User: The target is the (S)-ureidoglycine aminohydrolase cupin domain-containing protein.

Target sequence: MQSVTKLPPTEGVEPSTADLGGWVVTEGSPAMKTWVLHTSKDGTMVSGIWECTKGSYHATYTAYEYVVLIKGRIVITPDGGAPVTVKAGDAFVVEKDFKGTWKIEEDVRKHFDFVVG

Starting binder: NEIVERIMRLAELDPEDARREMVDVVDELDEEYTEEEAKEILKAVVRKAKENGSQKAMVKVFQDGMIVSHEEGKPGLLRLFGTYLIFLLGIQ

Folding the sequences together gives this model.
């Protein structure tokens, strides 16, 4: 098995769309596109790219996420906590069991890793 | 739907048996169904998991689906299993 894999570009690759999303839209009509592009041998790391248009939604996480934000601006507000603003060029993490609101202020593209159990 | 129920039952098998059965499931999804049909099958599994409270148990099943799809070079199914795994994780 290869120890180094270059992820393919998403140009021309059919994304999955969030038609059974557990996210609850709270403002606007955000539309999401997801490309899962790689998983580790044991399936505990899932890597890909996500895009989302302007809007707000409430999210409930059950896994840790590491993000590099390529494009856009997001205000992430944990339930009962202070908002955190992230923009293009920033990297950030979302802890397992996060519950909170994502407000997409400019259309987003992010590279992500989820840690699954 | 017979394959939906087959996938649901994988959550009840011990890990080695579940992984071996997933190989057959992935082959069937790739050979007998279009990508759109496979998508509808996985959506139905997620919907049933929500209805009966088994979302946590289905995470492992979808992990197996991703691993098998990735190992067999089936990127369409990797994307489908991965997308609905992310939905399962983001719901709870």
């Amino acid at each position: 098995m290869q120890s180094v894999t270059k992820l393919p570009p998403t140009e021309g690759v059919e994304p999955s769309t969030a038609d059974l999303g557990g996210w609850v839209v709270t403002e606007g009509s955000p539309a999401m596109k997801t490309w899962v592009l790689h998983t580790s041998k044991d399936g505990t790391m899932v890597s890909g790219i996500w895009e989302c248009t302007k809007g707000s939604y409430h999210a409930t996480y059950t896994a840790y996420e590491y993000v590099v934000l390529i494009k856009g601006r997001i205000v992430i507000t944990p339930d009962g906590g202070a908002p955190v603003t992230v923009k293009a060029g920033d990297a950030f993490v979302v802890e397992k069991d996060f519950k909170g609101t994502w407000k997409i202020e400019e259309d987003v593209r992010k590279h992500f890793d989820f840690v699954v159990g | 739907n017979e394959i939906v129920e087959r996938i649901m039952r994988l959550a009840e098998l011990d890990p080695e048996d579940a992984r071996r059965e997933m190989v057959d499931v992935v082959d069937e999804l790739d050979e007998e169904y279009t990508e759109e049909e496979a998508k509808e099958i996985l959506k139905a599994v997620v919907r049933k998991a929500k209805e009966n409270g088994s979302q946590k148990a289905m995470v492992k099943v979808f992990q197996d689906g991703m691993i098998v799809s990735h190992e067999e070079g089936k990127p369409g199914l990797l994307r489908l299993f991965g997308t609905y795994l992310i939905f399962l994780l983001g719901i709870q």

All complexes here are computed models, and all outcomes are predictions rather than measurements.

For the first trial, Y84F+L85K would impair recognition of the target. True?

Advisor: True, predicted recognition is severely impaired, so the starting binder remains the baseline. In its helix 5, Y84 hydrogen-bonds to target D19 and rests against L20, while L85 grazes target V46 and V116. The mutant cannot be placed reliably. Losing the hydroxyl or putting a charge near those valines could be responsible.

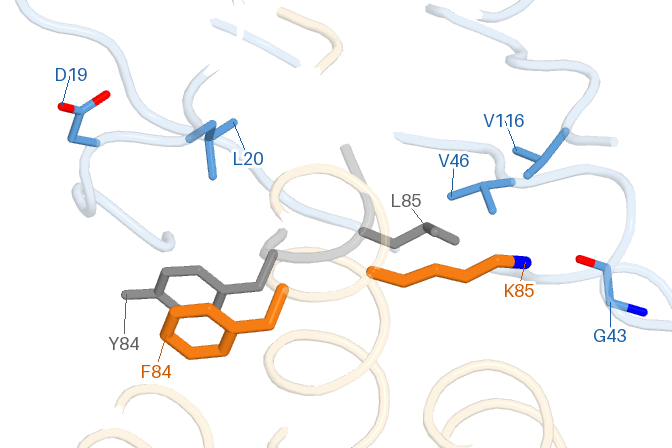
Y84F+L85K near target D19, L20, V46 and V116, with old side chains gray, new ones orange and target residues blue. Only one of the repeated predictions is pictured each time, with dashes for its possible hydrogen bonds; the text counts only contacts that most of the models share.

User: What does R79D+Q92H do to the strength of the complex?

Advisor: It strengthens the modelled complex, and both mutations enter the baseline. In helix 5, position 79 leaves target V13 and E14 to touch W35 and hydrogen-bond to the V36 backbone. The binder's terminal residue moves from target T62 to M32 and F114, which may suit a ring. Neither mutation can take sole credit.

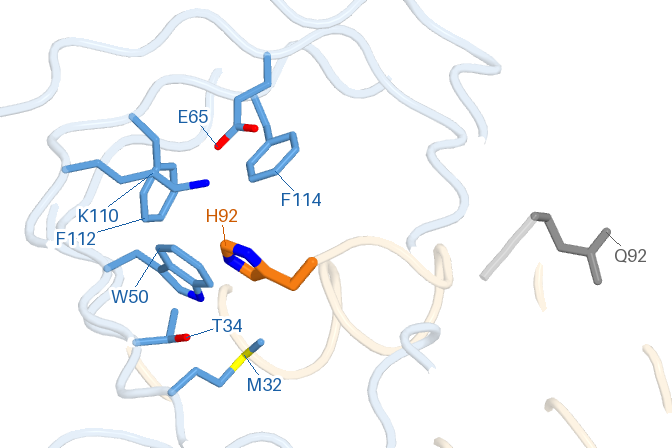
Q92H near target M32 and F114, with the old binder laid onto the new pose.

User: Categorise D79R+I91V: affinity-enhancing, affinity-reducing, or affinity-neutral.

Advisor: Strongly affinity-reducing in the prediction, so the baseline stands. Binder R79 returns to target V13, giving up W35 and the V36 backbone bond. In the binder's tail loop, the smaller V91 keeps isoleucine's contacts with target Y61 and F114.

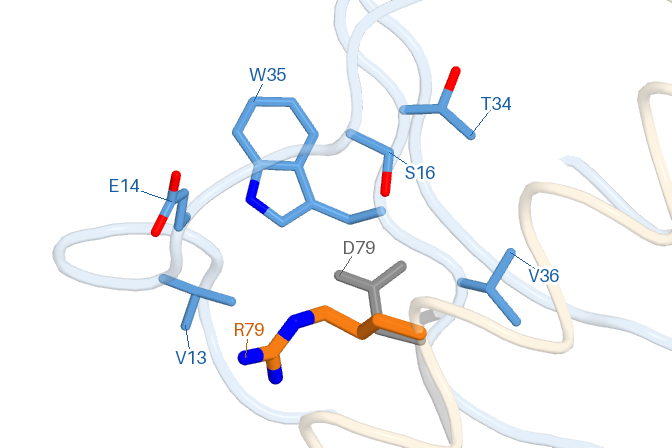
D79R among target V13, E14, W35 and V36.

User: Does the K39T+V59L variant hold on to the target more tightly?

Advisor: Seemingly not; its predicted grip loosens greatly, and the pair is dropped. Position 39 in helix 3 loses a faint contact with target T17, while position 59 in helix 4 brushes target T62 instead of V116. The binder shifts, losing helix 4 packing against target T39, G43 and V46, which may explain the damage.

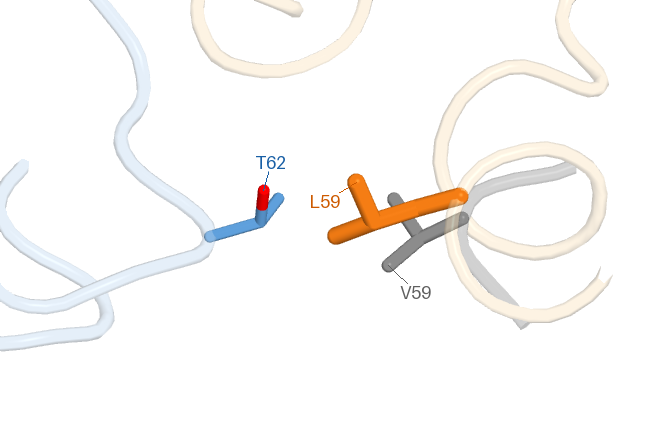
V59L beside target T62, with the old binder laid onto the new pose.

User: What happens to binding when the binder carries L78S+L85V+I86L?

Advisor: Binding is predicted to improve, and all three helix 5 mutations are kept. S78 replaces packing against target T39 with a hydrogen bond, V85 still meets target V116, and L86 adds target V46 to F112 and F114. Binder H70 also gains hydrogen bonds to T39. Polar partners for the threonine and a better hydrophobic fit could both contribute.

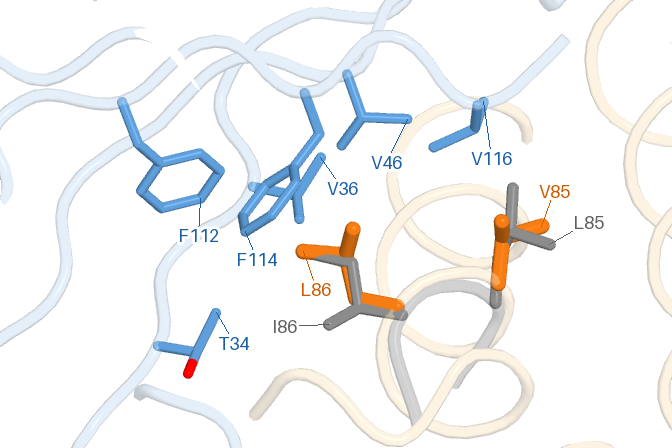
I86L and L85V by target V46, F112, F114 and V116.

User: On this baseline, D79R+I91V would impair recognition. True?

Advisor: Not true; predicted recognition improves, and the pair is adopted. Binder D79 here touches target V36 and bonds to the T39 backbone, whereas R79 lies against V36 and L37. V91 retains target Y61, A63 and F114, and binder H92 gains a backbone hydrogen bond to target K110. The same pair does badly before the neighbouring helix 5 changes, so its effect appears to depend on how that helix sits.

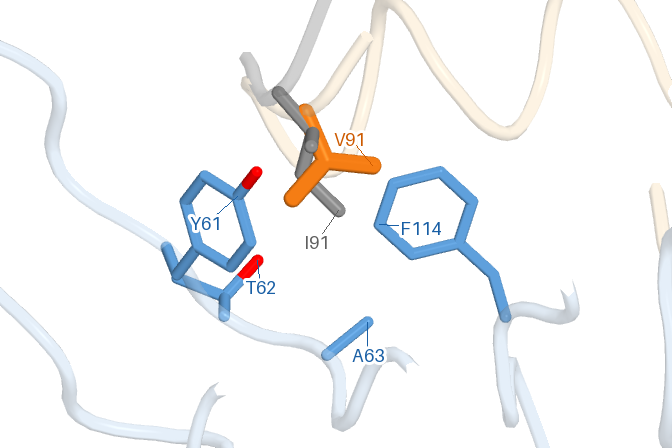
I91V beside target Y61, T62, A63 and F114.

User: What does S78H+G82A+G90L do to the strength of the complex?

Advisor: It greatly weakens the modelled complex, so nothing is kept. Binder H78 still hydrogen-bonds to target T39, A82 remains marginal like the glycine, and L90 in the tail newly reaches target Y61 and F114. However, binder M66 loses its packing against T39, and H70 its hydrogen bonds there. Added bulk may crowd that threonine.

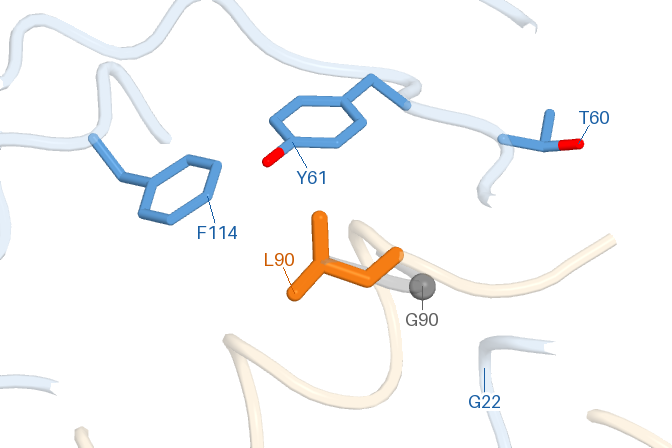
G90L among target G22, T60, Y61 and F114.

User: Is H70E+H92Q affinity-enhancing, affinity-reducing, or affinity-neutral?

Advisor: It is predicted to reduce affinity, leaving the baseline unchanged. In helix 4, H70 bonds to target T39 and leans on K41, whereas E70 hardly reaches either. Binder Q92 trades histidine's packing against target W23, M32 and W50 for hydrogen bonds to G22, T34 and W50. These apparently do not repay the combined losses.

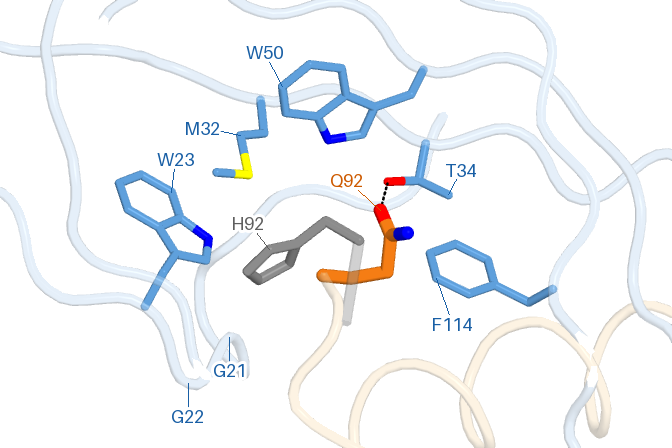
H92Q among target G22, W23, M32, T34 and W50.

User: Does the V46H+F87L+L89A variant hold on more tightly?

Advisor: Seemingly not; its computed grip is far looser, and it is set aside. Binder position 46 in helix 3 loses target L20. L87 keeps that leucine but loses target M32. A89 preserves the backbone bond to target T62 but no longer packs against T62, A63 or V116. Reduced hydrophobic contact is a plausible cause.

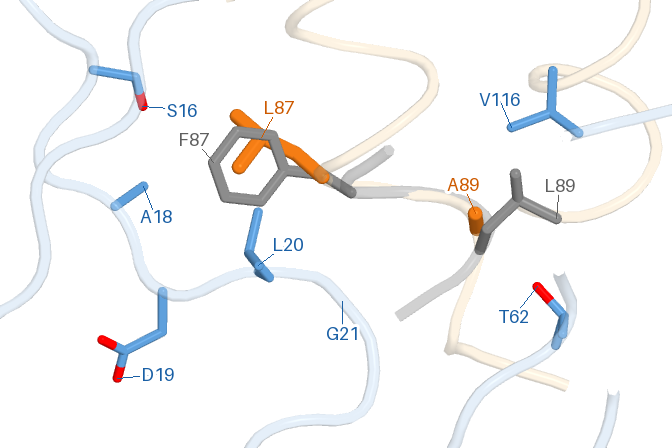
F87L and L89A near target A18, L20, G21, T62 and V116.

User: What happens to binding with M66N+Y84M?

Advisor: Predicted binding deteriorates sharply, so the baseline holds. In helix 4, M66 lies against target T39 and G43; N66 adds a hydrogen bond to T39 but loses G43. Binder M84 has no lasting contact to replace the tyrosine's with target L20. The lost packing may outweigh the new bond.

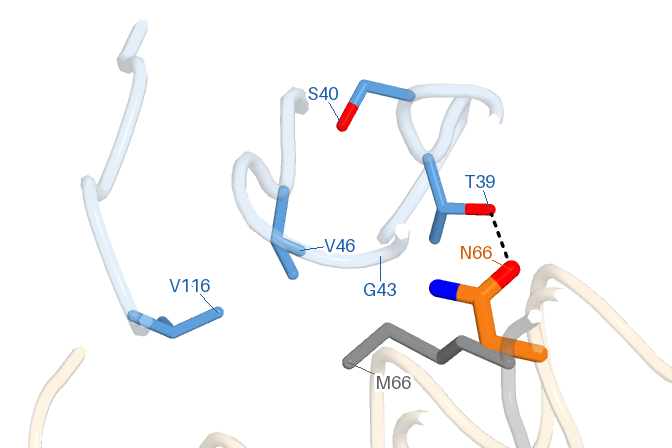
M66N near target T39, S40 and G43.

User: R47V would impair recognition of the target. True?

Advisor: Not true; predicted recognition stays steady, and the baseline keeps R47. Either side chain at this helix 3 position only skims target L20, so there seems little to lose.

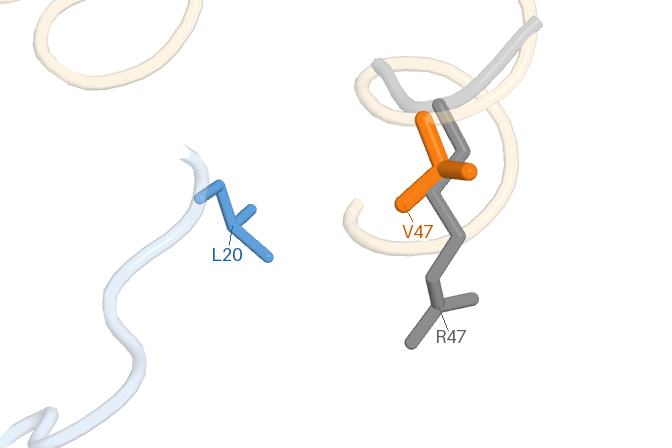
R47V beside target L20.

User: What does H70N do to the strength of the complex?

Advisor: Nothing notable in the prediction, so H70 stays. Binder N70 loses histidine's packing on target T39 and K41, but still hydrogen-bonds to T39, and also reaches M1 and the S40 backbone. A neutral amide seems able to fill the ring's polar role.

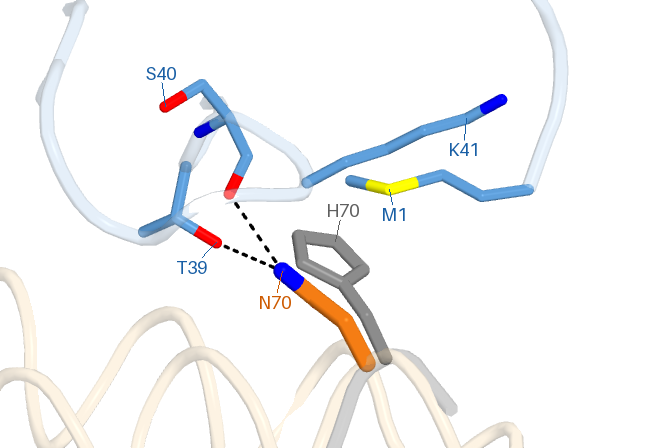
H70N among target M1, T39, S40 and K41.

User: How would you categorise the effect of F87P+L89P on affinity?

Advisor: Affinity-reducing, by prediction, and neither proline is kept. P87 gives up phenylalanine's packing against target L20 and M32. P89 loses leucine's packing and the backbone bond to target T62. Proline lacks a backbone NH and may distort the end of helix 5, and a new salt bridge from binder K39 to target E14 does not rescue it.

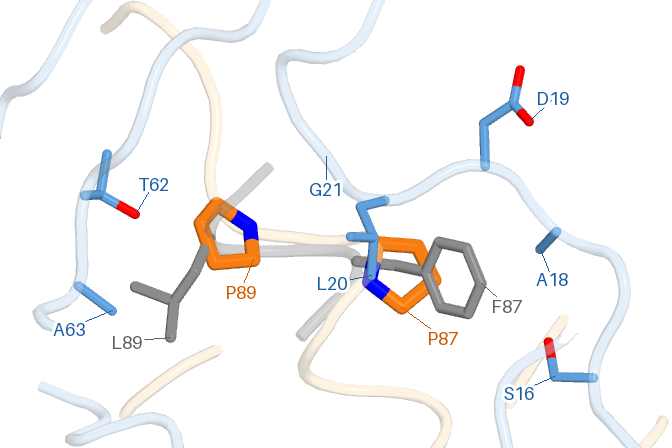
F87P+L89P near target A18, L20, G21, T62 and A63.

User: Does the G90N variant hold on to the target more tightly?

Advisor: Seemingly yes; the predicted grip tightens, and this becomes the baseline. Binder G90 only grazes target G22 and T60, whereas N90 settles against G22. This lone mutation earns the credit, perhaps through that contact or by making the tail less flexible.

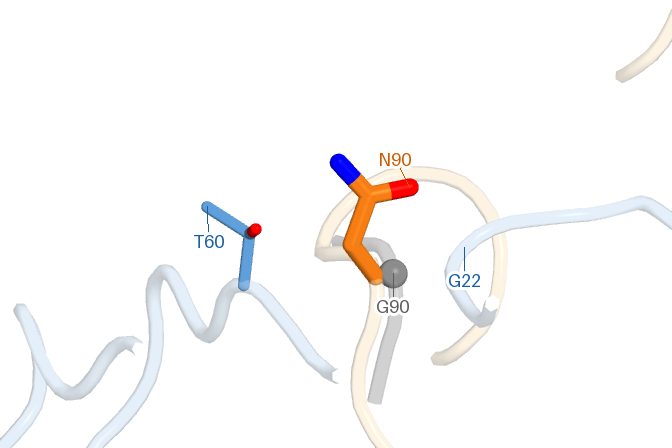
G90N beside target G22 and T60.

User: What happens to binding when the binder carries H92Q alone?

Advisor: Binding is expected to stay level, so H92 remains. Glutamine keeps the packing against target W23, M32 and W50 and the backbone bond to K110, adding contacts with Y57 and G22. This points to H70E as the likelier culprit in H70E+H92Q, although the baseline and glutamine's contacts differ there.

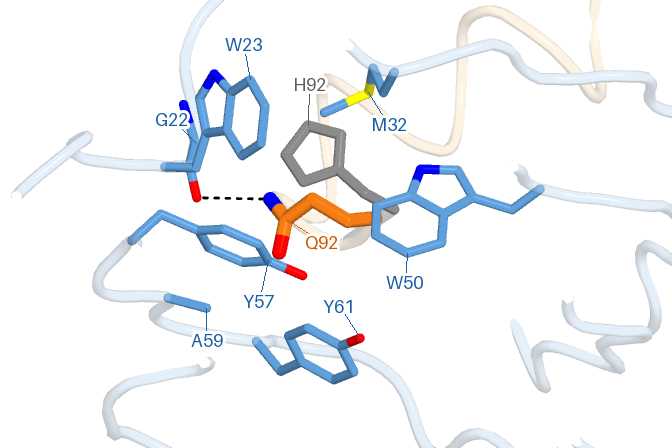
H92Q among target G22, W23, M32, W50 and Y57.

User: R47P+V59M would impair recognition. True?

Advisor: True, predicted recognition suffers, and the pair is dropped. Binder R47 rests on target L20 in this baseline, and P47 loses that contact. M59, like valine, scarcely meets target V116. Proline may disturb helix 3, but the trial does not isolate it.

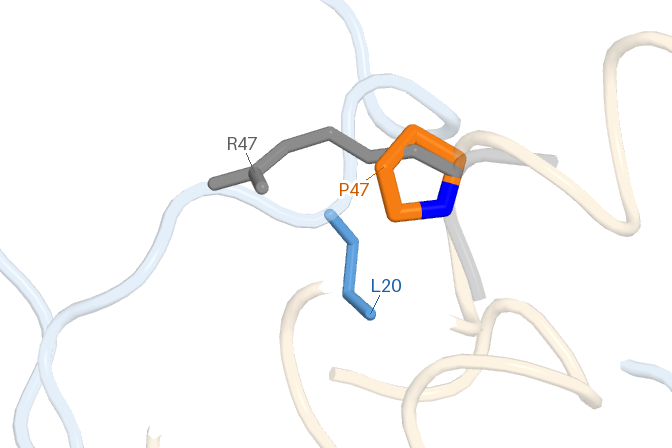
R47P beside target L20.

User: What does F87W do to the strength of the complex?

Advisor: Nothing notable is predicted, so F87 stays. Both rings lie against target A18 and L20. Binder N90 gains a backbone bond to target W23, while binder K43, V46 and R47 lose touch with L20, so gains and losses may cancel.

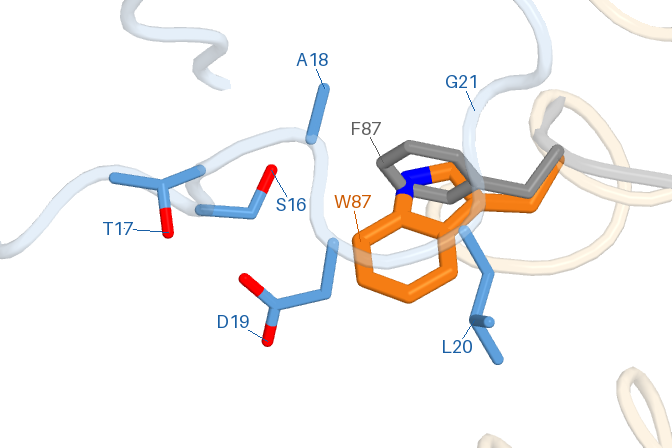
F87W near target A18, D19, L20 and G21.

User: Categorise S78G+Y84V: enhancing, reducing, or neutral for affinity.

Advisor: It reduces predicted affinity, and the baseline stands. G78 lacks the hydroxyl that serine offers target T39, and V84 seems too short to reach target L20 as tyrosine does. Either loss could matter.

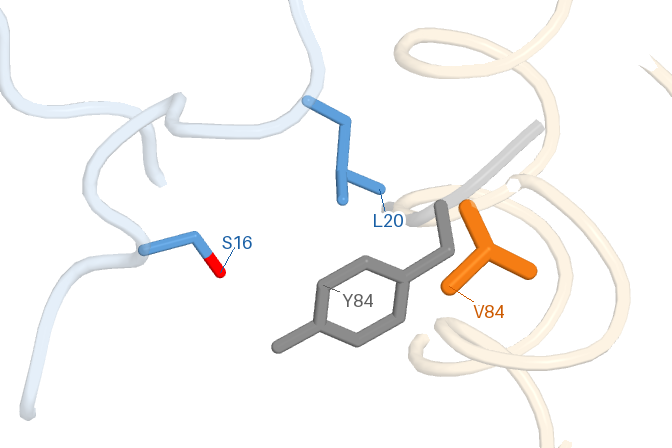
Y84V near target S16 and L20.

User: Does the V59E+F87W+N90L variant hold on more tightly?

Advisor: Seemingly not; its modelled grip stays similar, and it is not adopted. E59 turns a glancing contact with target V116 into packing and bonds to the G117 backbone. W87 extends to target D19, G21 and M32, and L90 adds target Y61 to G22. Binder Y84 loses target L20 and binder L89 loses packing on target T62, possibly offsetting the gains.

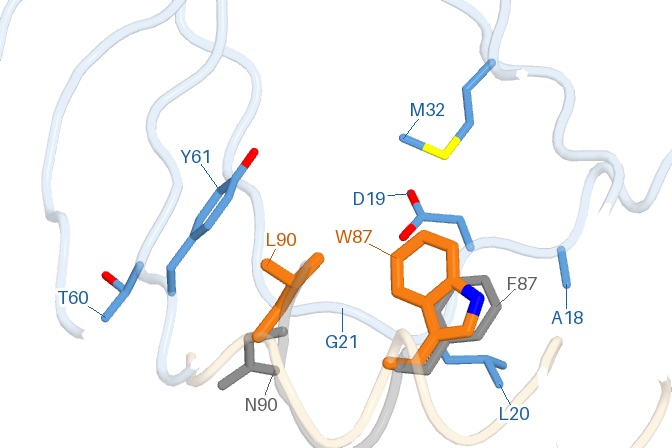
F87W and N90L near target A18, L20, M32 and Y61.

User: Which design is best overall, and what does this target want from a binder?

Advisor: The best is the baseline established by G90N, predicted to bind far better than the start. It carries L78S+L85V+I86L+G90N+I91V+Q92H, with position 79 back to arginine.

Final binder: NEIVERIMRLAELDPEDARREMVDVVDELDEEYTEEEAKEILKAVVRKAKENGSQKAMVKVFQDGMIVSHEEGKPGLSRLFGTYVLFLLNVH

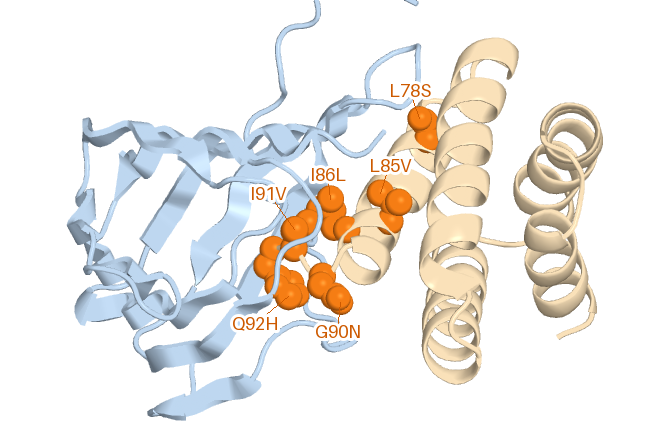
The whole final complex, with the target pale blue, the binder pale orange and side chains that differ from the start as orange spheres.

The predictions favor a hydrophobic face on helix 5 and the tail. Binder L86 meets target V46, F112 and F114, binder V85 and L89 cover target V116, and binder V91 lies on target Y61, A63 and F114. L89 also holds target T62 through its backbone. Around target L20, they favor binder V46, Y84 and an aromatic residue at 87, where tryptophan does about as well as phenylalanine.

Near target T39, they favor neutral hydrogen-bonding partners: serine at binder 78 and histidine or asparagine at 70, beside the packing of M66. In the tail, asparagine outperforms glycine at 90, and either histidine or glutamine at 92 can fit against target W23, M32 and W50. The preferred residue at binder 79 appears to depend on its neighbours.

The predictions disfavor prolines in the contacting helices, lysine at 85, glutamate at 70, extra bulk at 78 and 82, and smaller side chains at 66, 84, 87 and 89. Each of these warnings comes from combined mutations, so the blame on any one position remains an inference.